# Editing a minibinder against a DUF5318 domain-containing protein

The target is a DUF5318 domain-containing protein from an Acidimicrobiia bacterium, possibly a single domain of it. Its site combines aromatic and aliphatic side chains on β-strands with neighbouring helices and loops that carry charges of either sign.

Target sequence: MADSMAAAVGVQPEPASTVDYRLVRAHVLQRLLSGTRMADDLCDAHPELVRAGREVGTPAGEPCPVCQGEELALVSYVFGPRLPAHGRCISYAAEIAKLAQRKGRFTCYEVEVCPDCRWNHLLRSYVLQPR

Starting binder, 94 residues: QSVVEYIKKKKKSGDKDEKIILLIILKQYFIENGYSGDIHNVAEKTIFKLNKLSPDELKKLIKFIDEFLKNDEHKEIIKELKEEAEEVLKEKEQ

Here is the predicted structure of the unmutated complex.
Amino acid sequence: MADSMAAAVGVQPEPASTVDYRLVRAHVLQRLLSGTRMADDLCDAHPELVRAGREVGTPAGEPCPVCQGEELALVSYVFGPRLPAHGRCISYAAEIAKLAQRKGRFTCYEVEVCPDCRWNHLLRSYVLQPR
Amino acid sequence: QSVVEYIKKKKKSGDKDEKIILLIILKQYFIENGYSGDIHNVAEKTIFKLNKLSPDELKKLIKFIDEFLKNDEHKEIIKELKEEAEEVLKEKEQ
Repeated sequence: MADSMAAAVGVQPEPASTVDYRLVRAHVLQRLLSGTRMADDLCDAHPELVRAGREVGTPAGEPCPVCQGEELALVSYVFGPRLPAHGRCISYAAEIAKLAQRKGRFTCYEVEVCPDCRWNHLLRSYVLQPR
Repeated sequence: QSVVEYIKKKKKSGDKDEKIILLIILKQYFIENGYSGDIHNVAEKTIFKLNKLSPDELKKLIKFIDEFLKNDEHKEIIKELKEEAEEVLKEKEQ
């Protein structure tokens, strides 16, 4: 089972809802290596995403694929009904556990970000339908 | 240095978080579909400066979004973007 904050607190993604973007990520990196895409196009993380990575991100367990420097940070964004605002940056188990107590269908997006060079990419999306 | 204070500030800025993730999604879509232009600028203009698009640009964006909506994993976020684009277009063509 792929590791996620939802799995860590016993909340499971809806079956067949998980989309894995690692093949897309590999394609993007191939275009960078071939010179078809420039780093300026790809290393453009919004300042708030970089800050989220630093403040509430979790370690990805792998270095940045562009700069080979610091470990990538994982940041999760959650969308769904009755959230106080559109989107929420959730990066650790306590916040996911709070969603488990809500009714609704939530879409989660897991993003990686490099705090040094600002590489960023969507890694995974999935649906949570807690109780 | 407080994660709690950071989270409180993010709750007040939820619209911005939605647009940040939309930017990432649209960039990946454009790359996958062979867009050769300035991807960051086009995606940023689409997400953050929608009202600065011409009616012709809005029509092209809406058509582009319809192709994207064939893919269910992004449906809710992209549907909201399409609805906003249609509203802006309607206002410009009054």

All structures and binding effects here come from computation, with nothing measured at the bench. At the start, binder helix 2 supplies much of the interface, reaching from target Tyr77 and Phe79 across Leu122 to Val24 and Val28. Each round edits the current lead, the best binder up to that point.

## Helices 1 and 2 and the loop before helix 5

Round 1 makes Val4Asp in helix 1, where the valine has no lasting contact with the target. Predicted affinity increases over the starting design, and the edit is kept. The aspartate also stays clear, although binder Asp17 and Glu18 now reach target Arg88, and binder Glu32 meets target His27. Any benefit appears indirect.

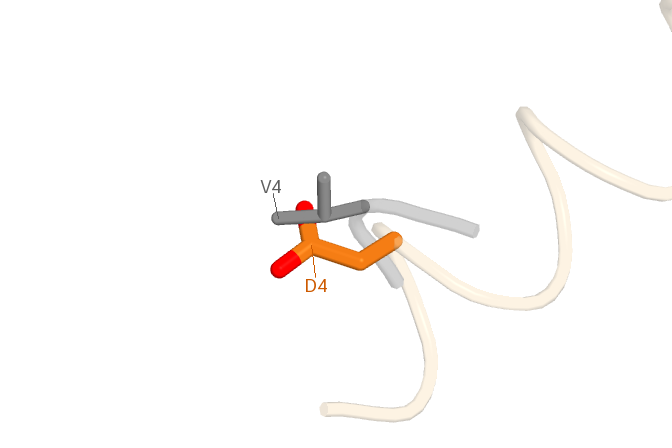
Val4Asp, with the old side chain gray and the new one orange; target residues, blue in close-ups, are too distant to appear. Dashes in these pictures mark polar contacts in a single prediction; a bond that most other predictions lack is treated as absent in the text.

Round 2 applies Lys75Asn to a loop lysine that rests on target Tyr109 and hydrogen-bonds to Ser125. Judged against the current lead, the modelled hold is firmer, and the edit carries forward. Asn75 stays against target Tyr109 and now hydrogen-bonds to it, while binder His74 gains a bond to target Arg105. The shorter amide probably seats this loop better.

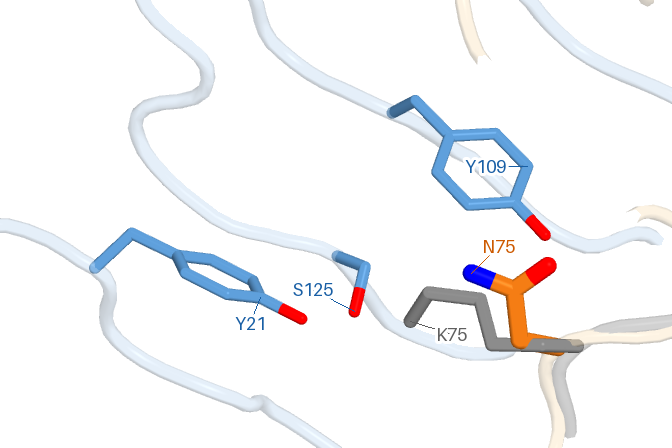
Lys75Asn with target Tyr21, Tyr109 and Ser125.

Round 3 pairs Lys16Leu with Ile21Val in helix 2. The lysine has no regular partner, and the isoleucine lies against target Tyr77, Phe79 and Tyr109. With both applied, binding is predicted to be enhanced, and both are kept. Leu16 reaches target His46 and Glu48, while Val21 retains the aromatic contacts. The added packing may explain the gain, but neither edit is tested alone.

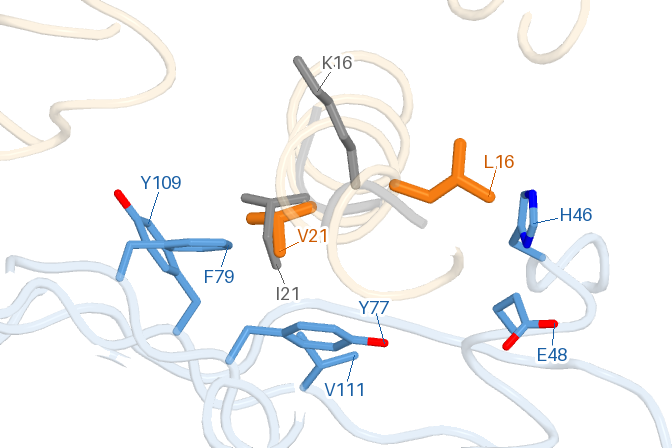
Lys16Leu and Ile21Val with target His46, Glu48, Tyr77, Phe79 and Tyr109.

## The polar edges of the site

Round 4 introduces Gly37Ser in the loop after helix 2, where the glycine grazes target Arg37. Predicted affinity decreases relative to the current lead. Serine only brushes target Arg37 and Asp41, and binder Ile77 leaves target Phe79. The loop may need a backbone shape that glycine adopts more easily.

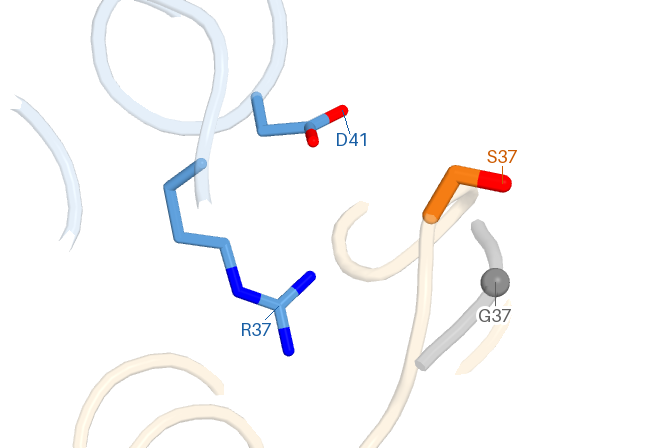
Gly37Ser with target Arg37 and Asp41.

Round 5 tests Glu32Arg late in helix 2, replacing a glutamate that touches and hydrogen-bonds to target His27. The computed hold is looser than the current lead's. Arginine lies against target Val24 instead, so losing the histidine's bonding partner is a plausible cost.

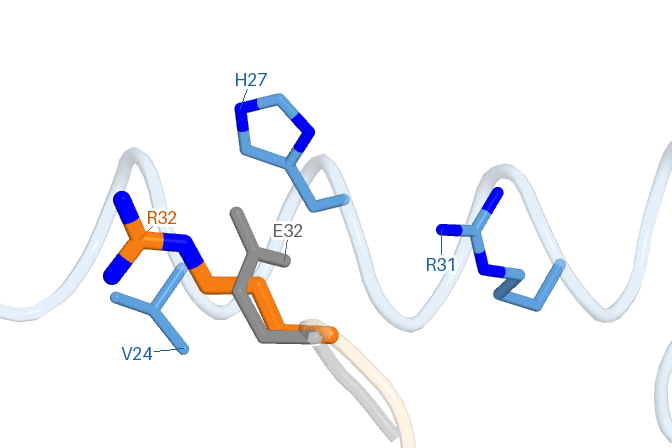
Glu32Arg with target Val24, His27 and Arg31.

Round 6 combines Lys9Asn and His74Arg. Lys9, in helix 1, sits near the similarly charged target Arg51; loop residue His74 touches target Ser17 and Val127 and bonds to Arg105. Binding is expected to be reduced. Asn9 has no stable partner, Arg74 brings positive charge beside target Arg105, and binder Gln28 loses its bonds to target His121 and Leu122. These changes may outweigh contacts gained elsewhere, though the edits' effects cannot be separated.

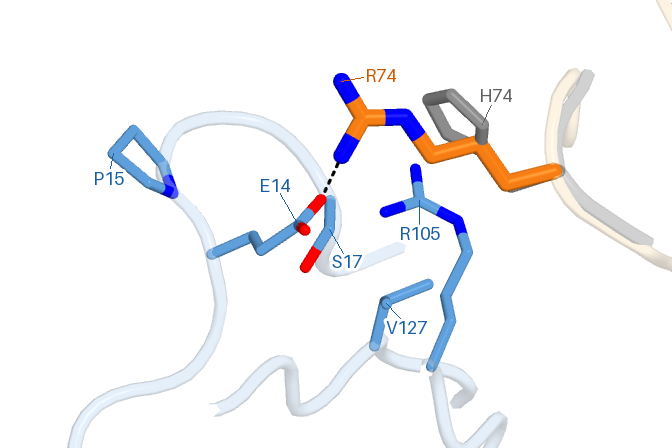
His74Arg with target Ser17, Arg105 and Val127.

## Along helix 2

Round 7 makes Asp17Trp and Glu18Trp. Both original residues touch target Phe79, and the aspartate also meets Tyr77. Predicted affinity falls far below that of the current lead. Trp17 contacts target Glu48 and Tyr77 and Trp18 stays on Phe79, but hydrogen bonds from binder Gln28 to target His121 and binder Glu32 to target His27 disappear. Together the bulky rings may shift the whole helix.

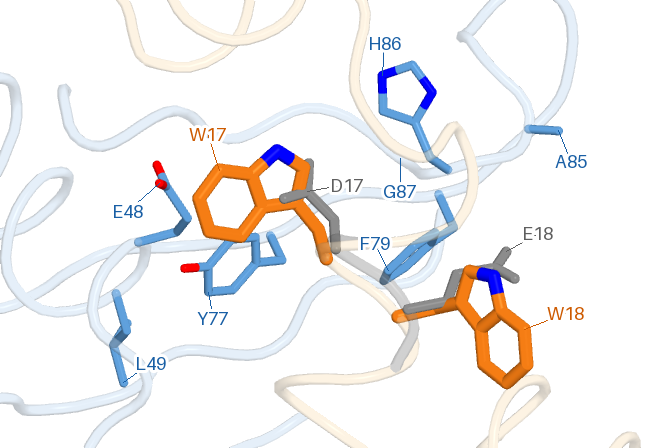
Asp17Trp and Glu18Trp with target Glu48, Tyr77, Phe79 and His86.

Round 8 changes only the glutamate beside target Phe79, with Glu18Phe. The modelled hold is looser. Phe18 keeps that contact, but binder Asp17 loses its own, suggesting that a ring here crowds its neighbour.

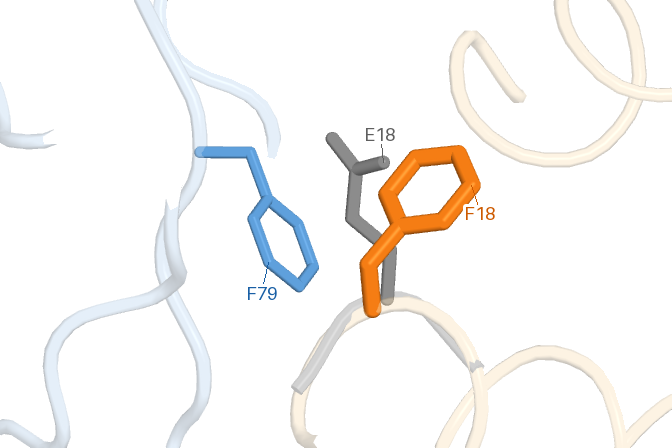
Glu18Phe with target Phe79.

Round 9 applies Ile24Met in the middle of the helix, where isoleucine nestles against target Val111, His121 and Leu122. Binding is predicted to be greatly reduced. Methionine keeps target Val111 and His121 but loses Leu122. A flexible, unbranched chain probably fills this hydrophobic patch less well than a branched one.

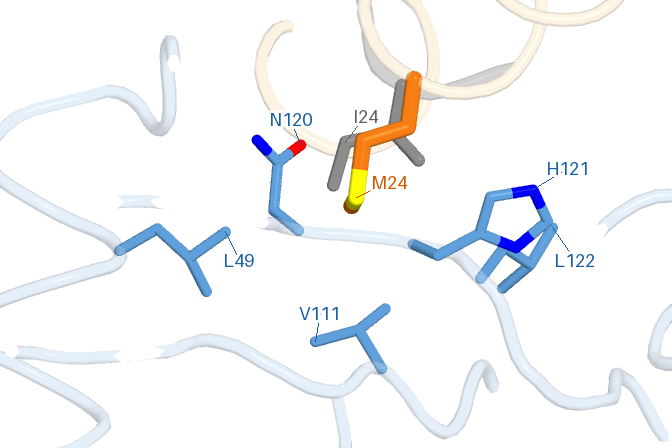
Ile24Met with target Val111, His121 and Leu122.

Round 10 tests Ile31Trp, replacing a residue that touches target Val28 and Arg31 and has a backbone hydrogen bond to the latter. Predicted affinity roughly matches that of the current lead, which stays in place. Tryptophan additionally reaches target Leu32, Arg37 and Leu42, but binder Gln28 loses its bond to target Leu122, and binder Glu32 leaves target His27. The gains and losses seem to cancel.

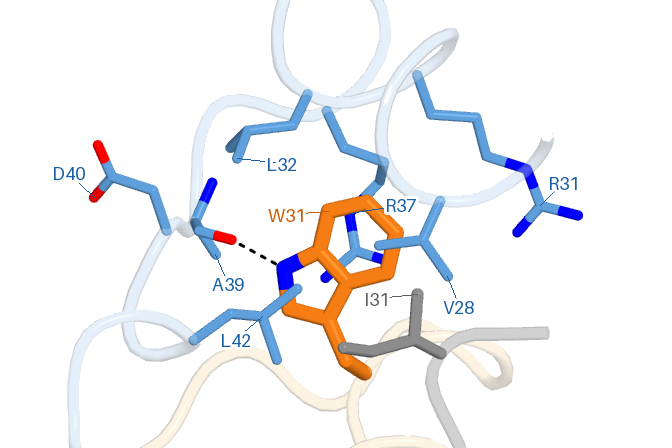
Ile31Trp with target Val28, Arg31, Leu32, Arg37 and Leu42.

## The loop between helices 4 and 5

Round 11 makes Asp72Glu, lengthening a side chain that sits on target Val19 and hydrogen-bonds to Tyr21 and Ser125. Against the current lead, the computed hold is looser. Glutamate maintains none of these contacts. Since the charge is unchanged, the likely problem is the extra methylene displacing the carboxylate.

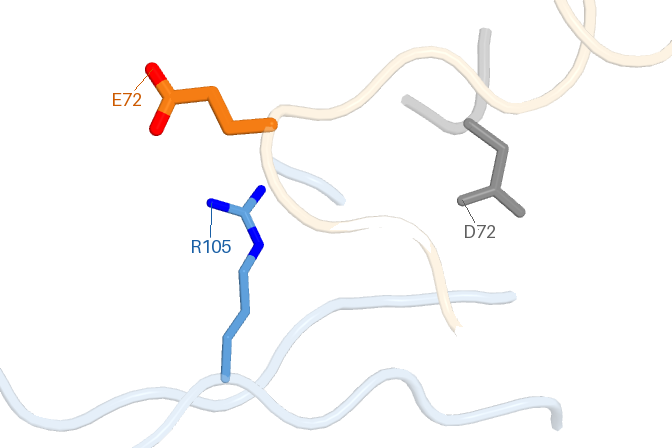
Asp72Glu with target Arg105, the old binder overlaid on the new pose.

Round 12 applies His74Glu to the histidine that contacts target Ser17, Val127 and Arg105. Binding is expected to be reduced. Glutamate forms a salt bridge with target Arg105 but gives up Ser17 and Val127, and binder Glu32 parts from target His27. Complementary charge apparently does not make up for the ring's packing.

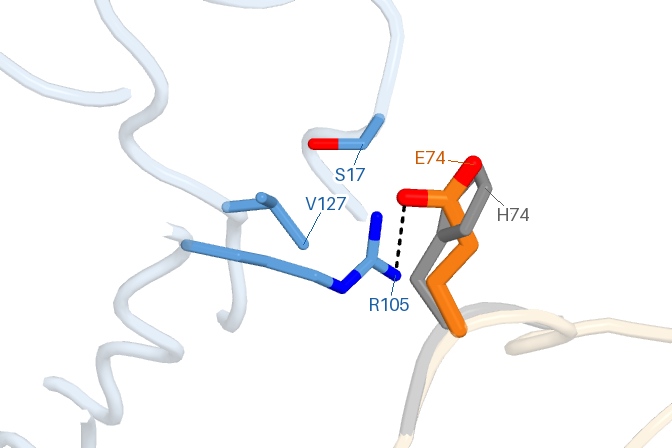
His74Glu with target Ser17, Arg105 and Val127.

## Helix 2 and the surrounding loops

Round 13 joins Ile25Met with Glu32Arg, at helix 2 positions that touch target Leu122 and His27, respectively. Predicted affinity decreases. Met25 adds target Tyr109, Arg32 again trades His27 for Val24, and binder Glu76 loses its salt bridge to target Arg105. Glu32Arg is unfavorable alone, so the methionine's own effect remains unclear.

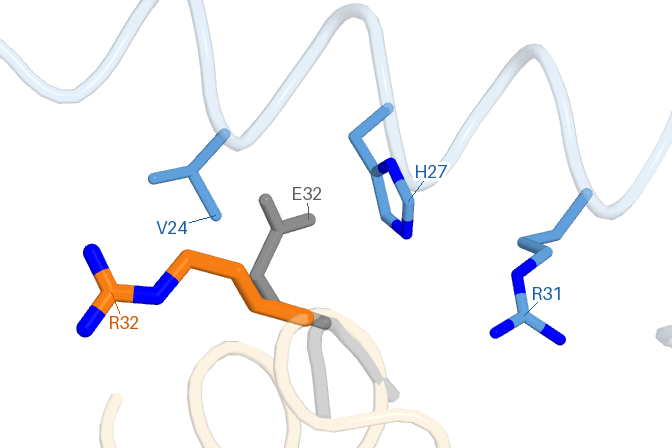
Glu32Arg in the paired variant, with target Val24, His27 and Arg31.

Round 14 introduces Asp17Pro early in helix 2, against target Tyr77 and Phe79. The modelled hold is looser than the current lead's. Proline keeps target Tyr77 and exchanges Phe79 for His86 and Gly87, while binder Ile25 leaves target Leu122. Its constrained backbone may reposition the helix at the expense of central packing.

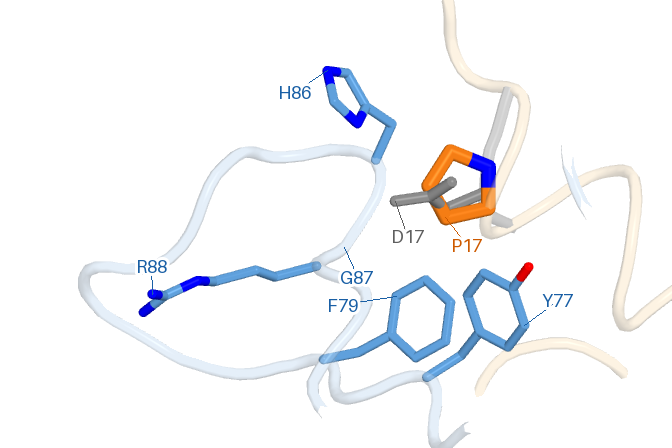
Asp17Pro with target Tyr77, Phe79, His86 and Gly87.

Round 15 tests Asp72Asn on the loop aspartate bonded to target Tyr21 and Ser125. With this edit, predicted binding is reduced. Asparagine is similar in size, yet it loses those bonds and only skims target Val19 and Tyr21. Taken with Asp72Glu, this suggests that the target hydroxyls need a carboxylate at just this reach.

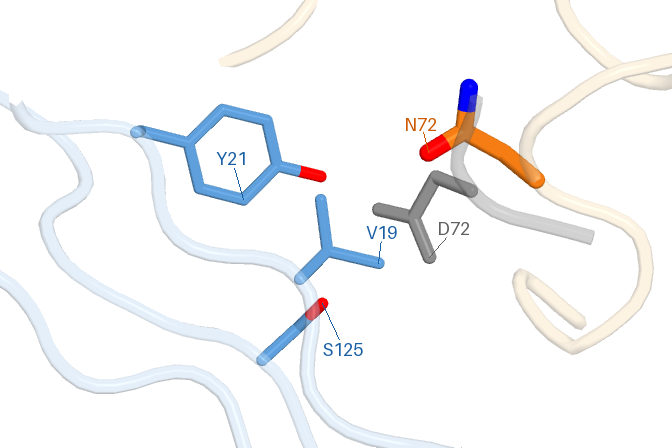
Asp72Asn with target Val19, Tyr21 and Ser125.

Round 16 makes Glu18Lys, reversing the charge on a helix 2 residue that leans on target Phe79. Predicted affinity increases, and this variant becomes the current lead. Lysine keeps the same contact, and binder Gly37 regains a backbone hydrogen bond to target Arg37. Its slender chain may suit the phenyl ring, but the local contacts do not explain the gain.

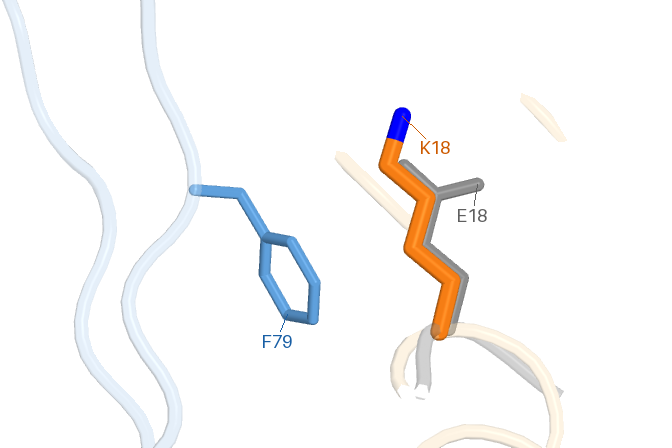
Glu18Lys with target Phe79.

Round 17 repeats Gly37Ser, now with the glycine backbone bonded to target Arg37. The computed hold is looser than the current lead's. Serine makes no persistent contact, and losses elsewhere include binder Ile39's packing against target Arg37. This again points to a loop shape that suits glycine.

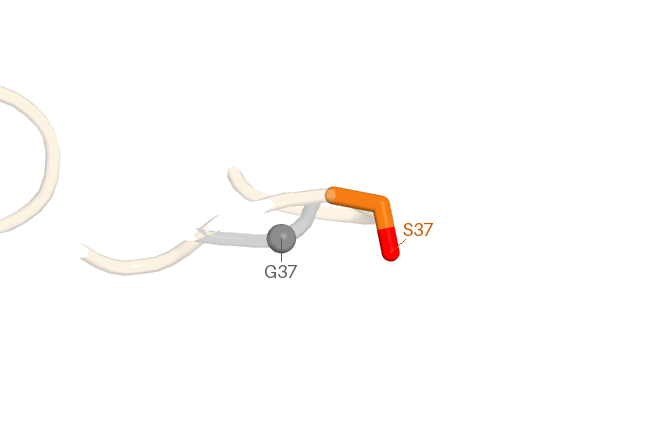
Gly37Ser, with no target residue near enough to draw.

Round 18 applies Asp15Ala just before helix 2, where the aspartate has no consistent target partner. Binding is predicted to be roughly maintained, and the edit is not adopted. Alanine lightly brushes target His86, and binder Gly37 loses its backbone bond. This side chain seems to matter little.

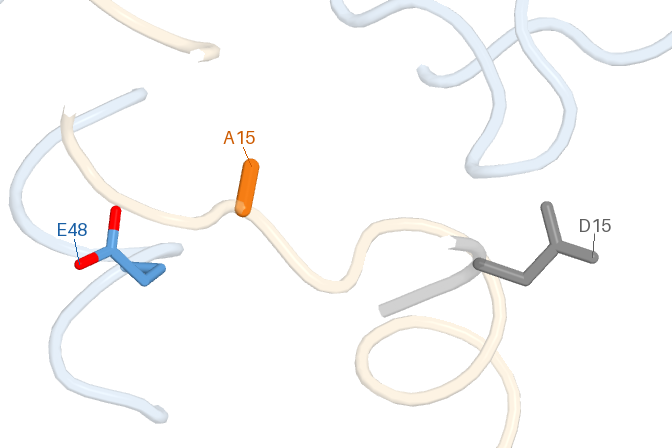
Asp15Ala with target Glu48, the old binder overlaid on the new pose.

Round 19 tests Asp17Ala, trimming the side chain that meets target Tyr77 and Phe79. Predicted affinity decreases relative to the current lead. Alanine still touches both rings, but binder Lys10 loses its salt bridge to target Glu48. Aspartate often stabilizes a helix's first turn, so its role here may be partly structural.

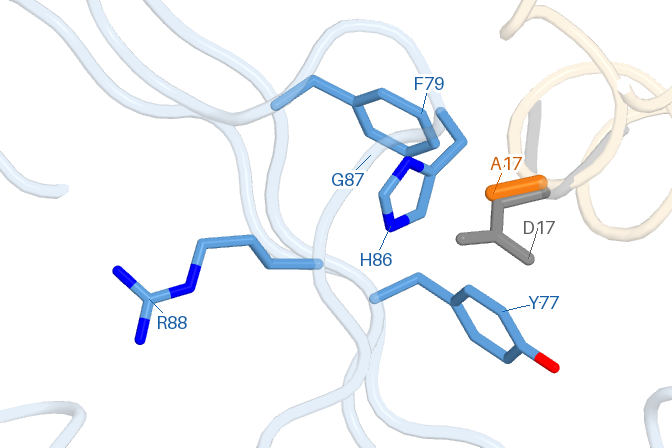
Asp17Ala with target Tyr77, Phe79, His86 and Arg88.

## The whole interface

The best design comes from round 16 and carries Val4Asp, Lys16Leu, Glu18Lys, Ile21Val and Lys75Asn. It is predicted to bind far better than the starting design, and its interface is modelled with confidence.

Final sequence: QSVDEYIKKKKKSGDLDKKIVLLIILKQYFIENGYSGDIHNVAEKTIFKLNKLSPDELKKLIKFIDEFLKNDEHNEIIKELKEEAEEVLKEKEQ

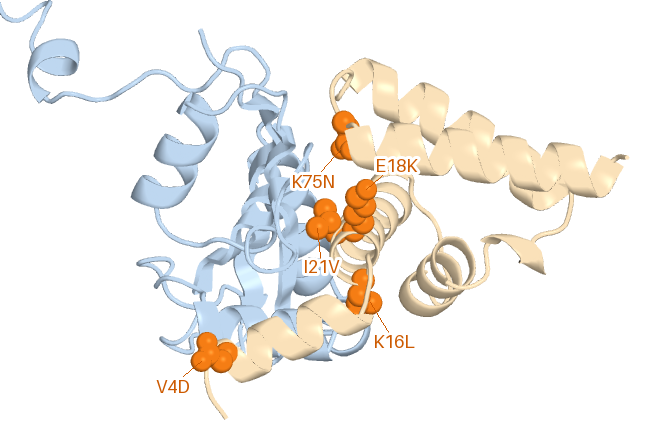
The final complex, with the target pale blue, the binder pale orange and side chains that differ from the start as orange spheres.

The predictions favor a helix 2 that presents branched aliphatic side chains: Leu16 at target His46 and Glu48, Val21 on target Tyr77, Phe79 and Tyr109, and especially Ile24 against target Val111, His121 and Leu122. Near the start of that helix they prefer aspartate at position 17 and lysine at 18. Polar contacts border this core, with binder Glu32 bonding to target His27. Binder Lys27 pairs with target Asp44, and binder Gln28 with target His121 and Leu122, although neither position is tested directly.

In the binder's loops, the predictions favor glycine at 37, aspartate at 72 for target Tyr21 and Ser125, histidine at 74 to combine packing with a bond to target Arg105, and asparagine at 75 for target Tyr109. They disfavor methionine at 24, phenylalanine at 18, paired tryptophans at 17 and 18, proline or alanine at 17, and arginine at 32. Extra bulk or a new salt bridge brings no predicted advantage where it displaces established contacts.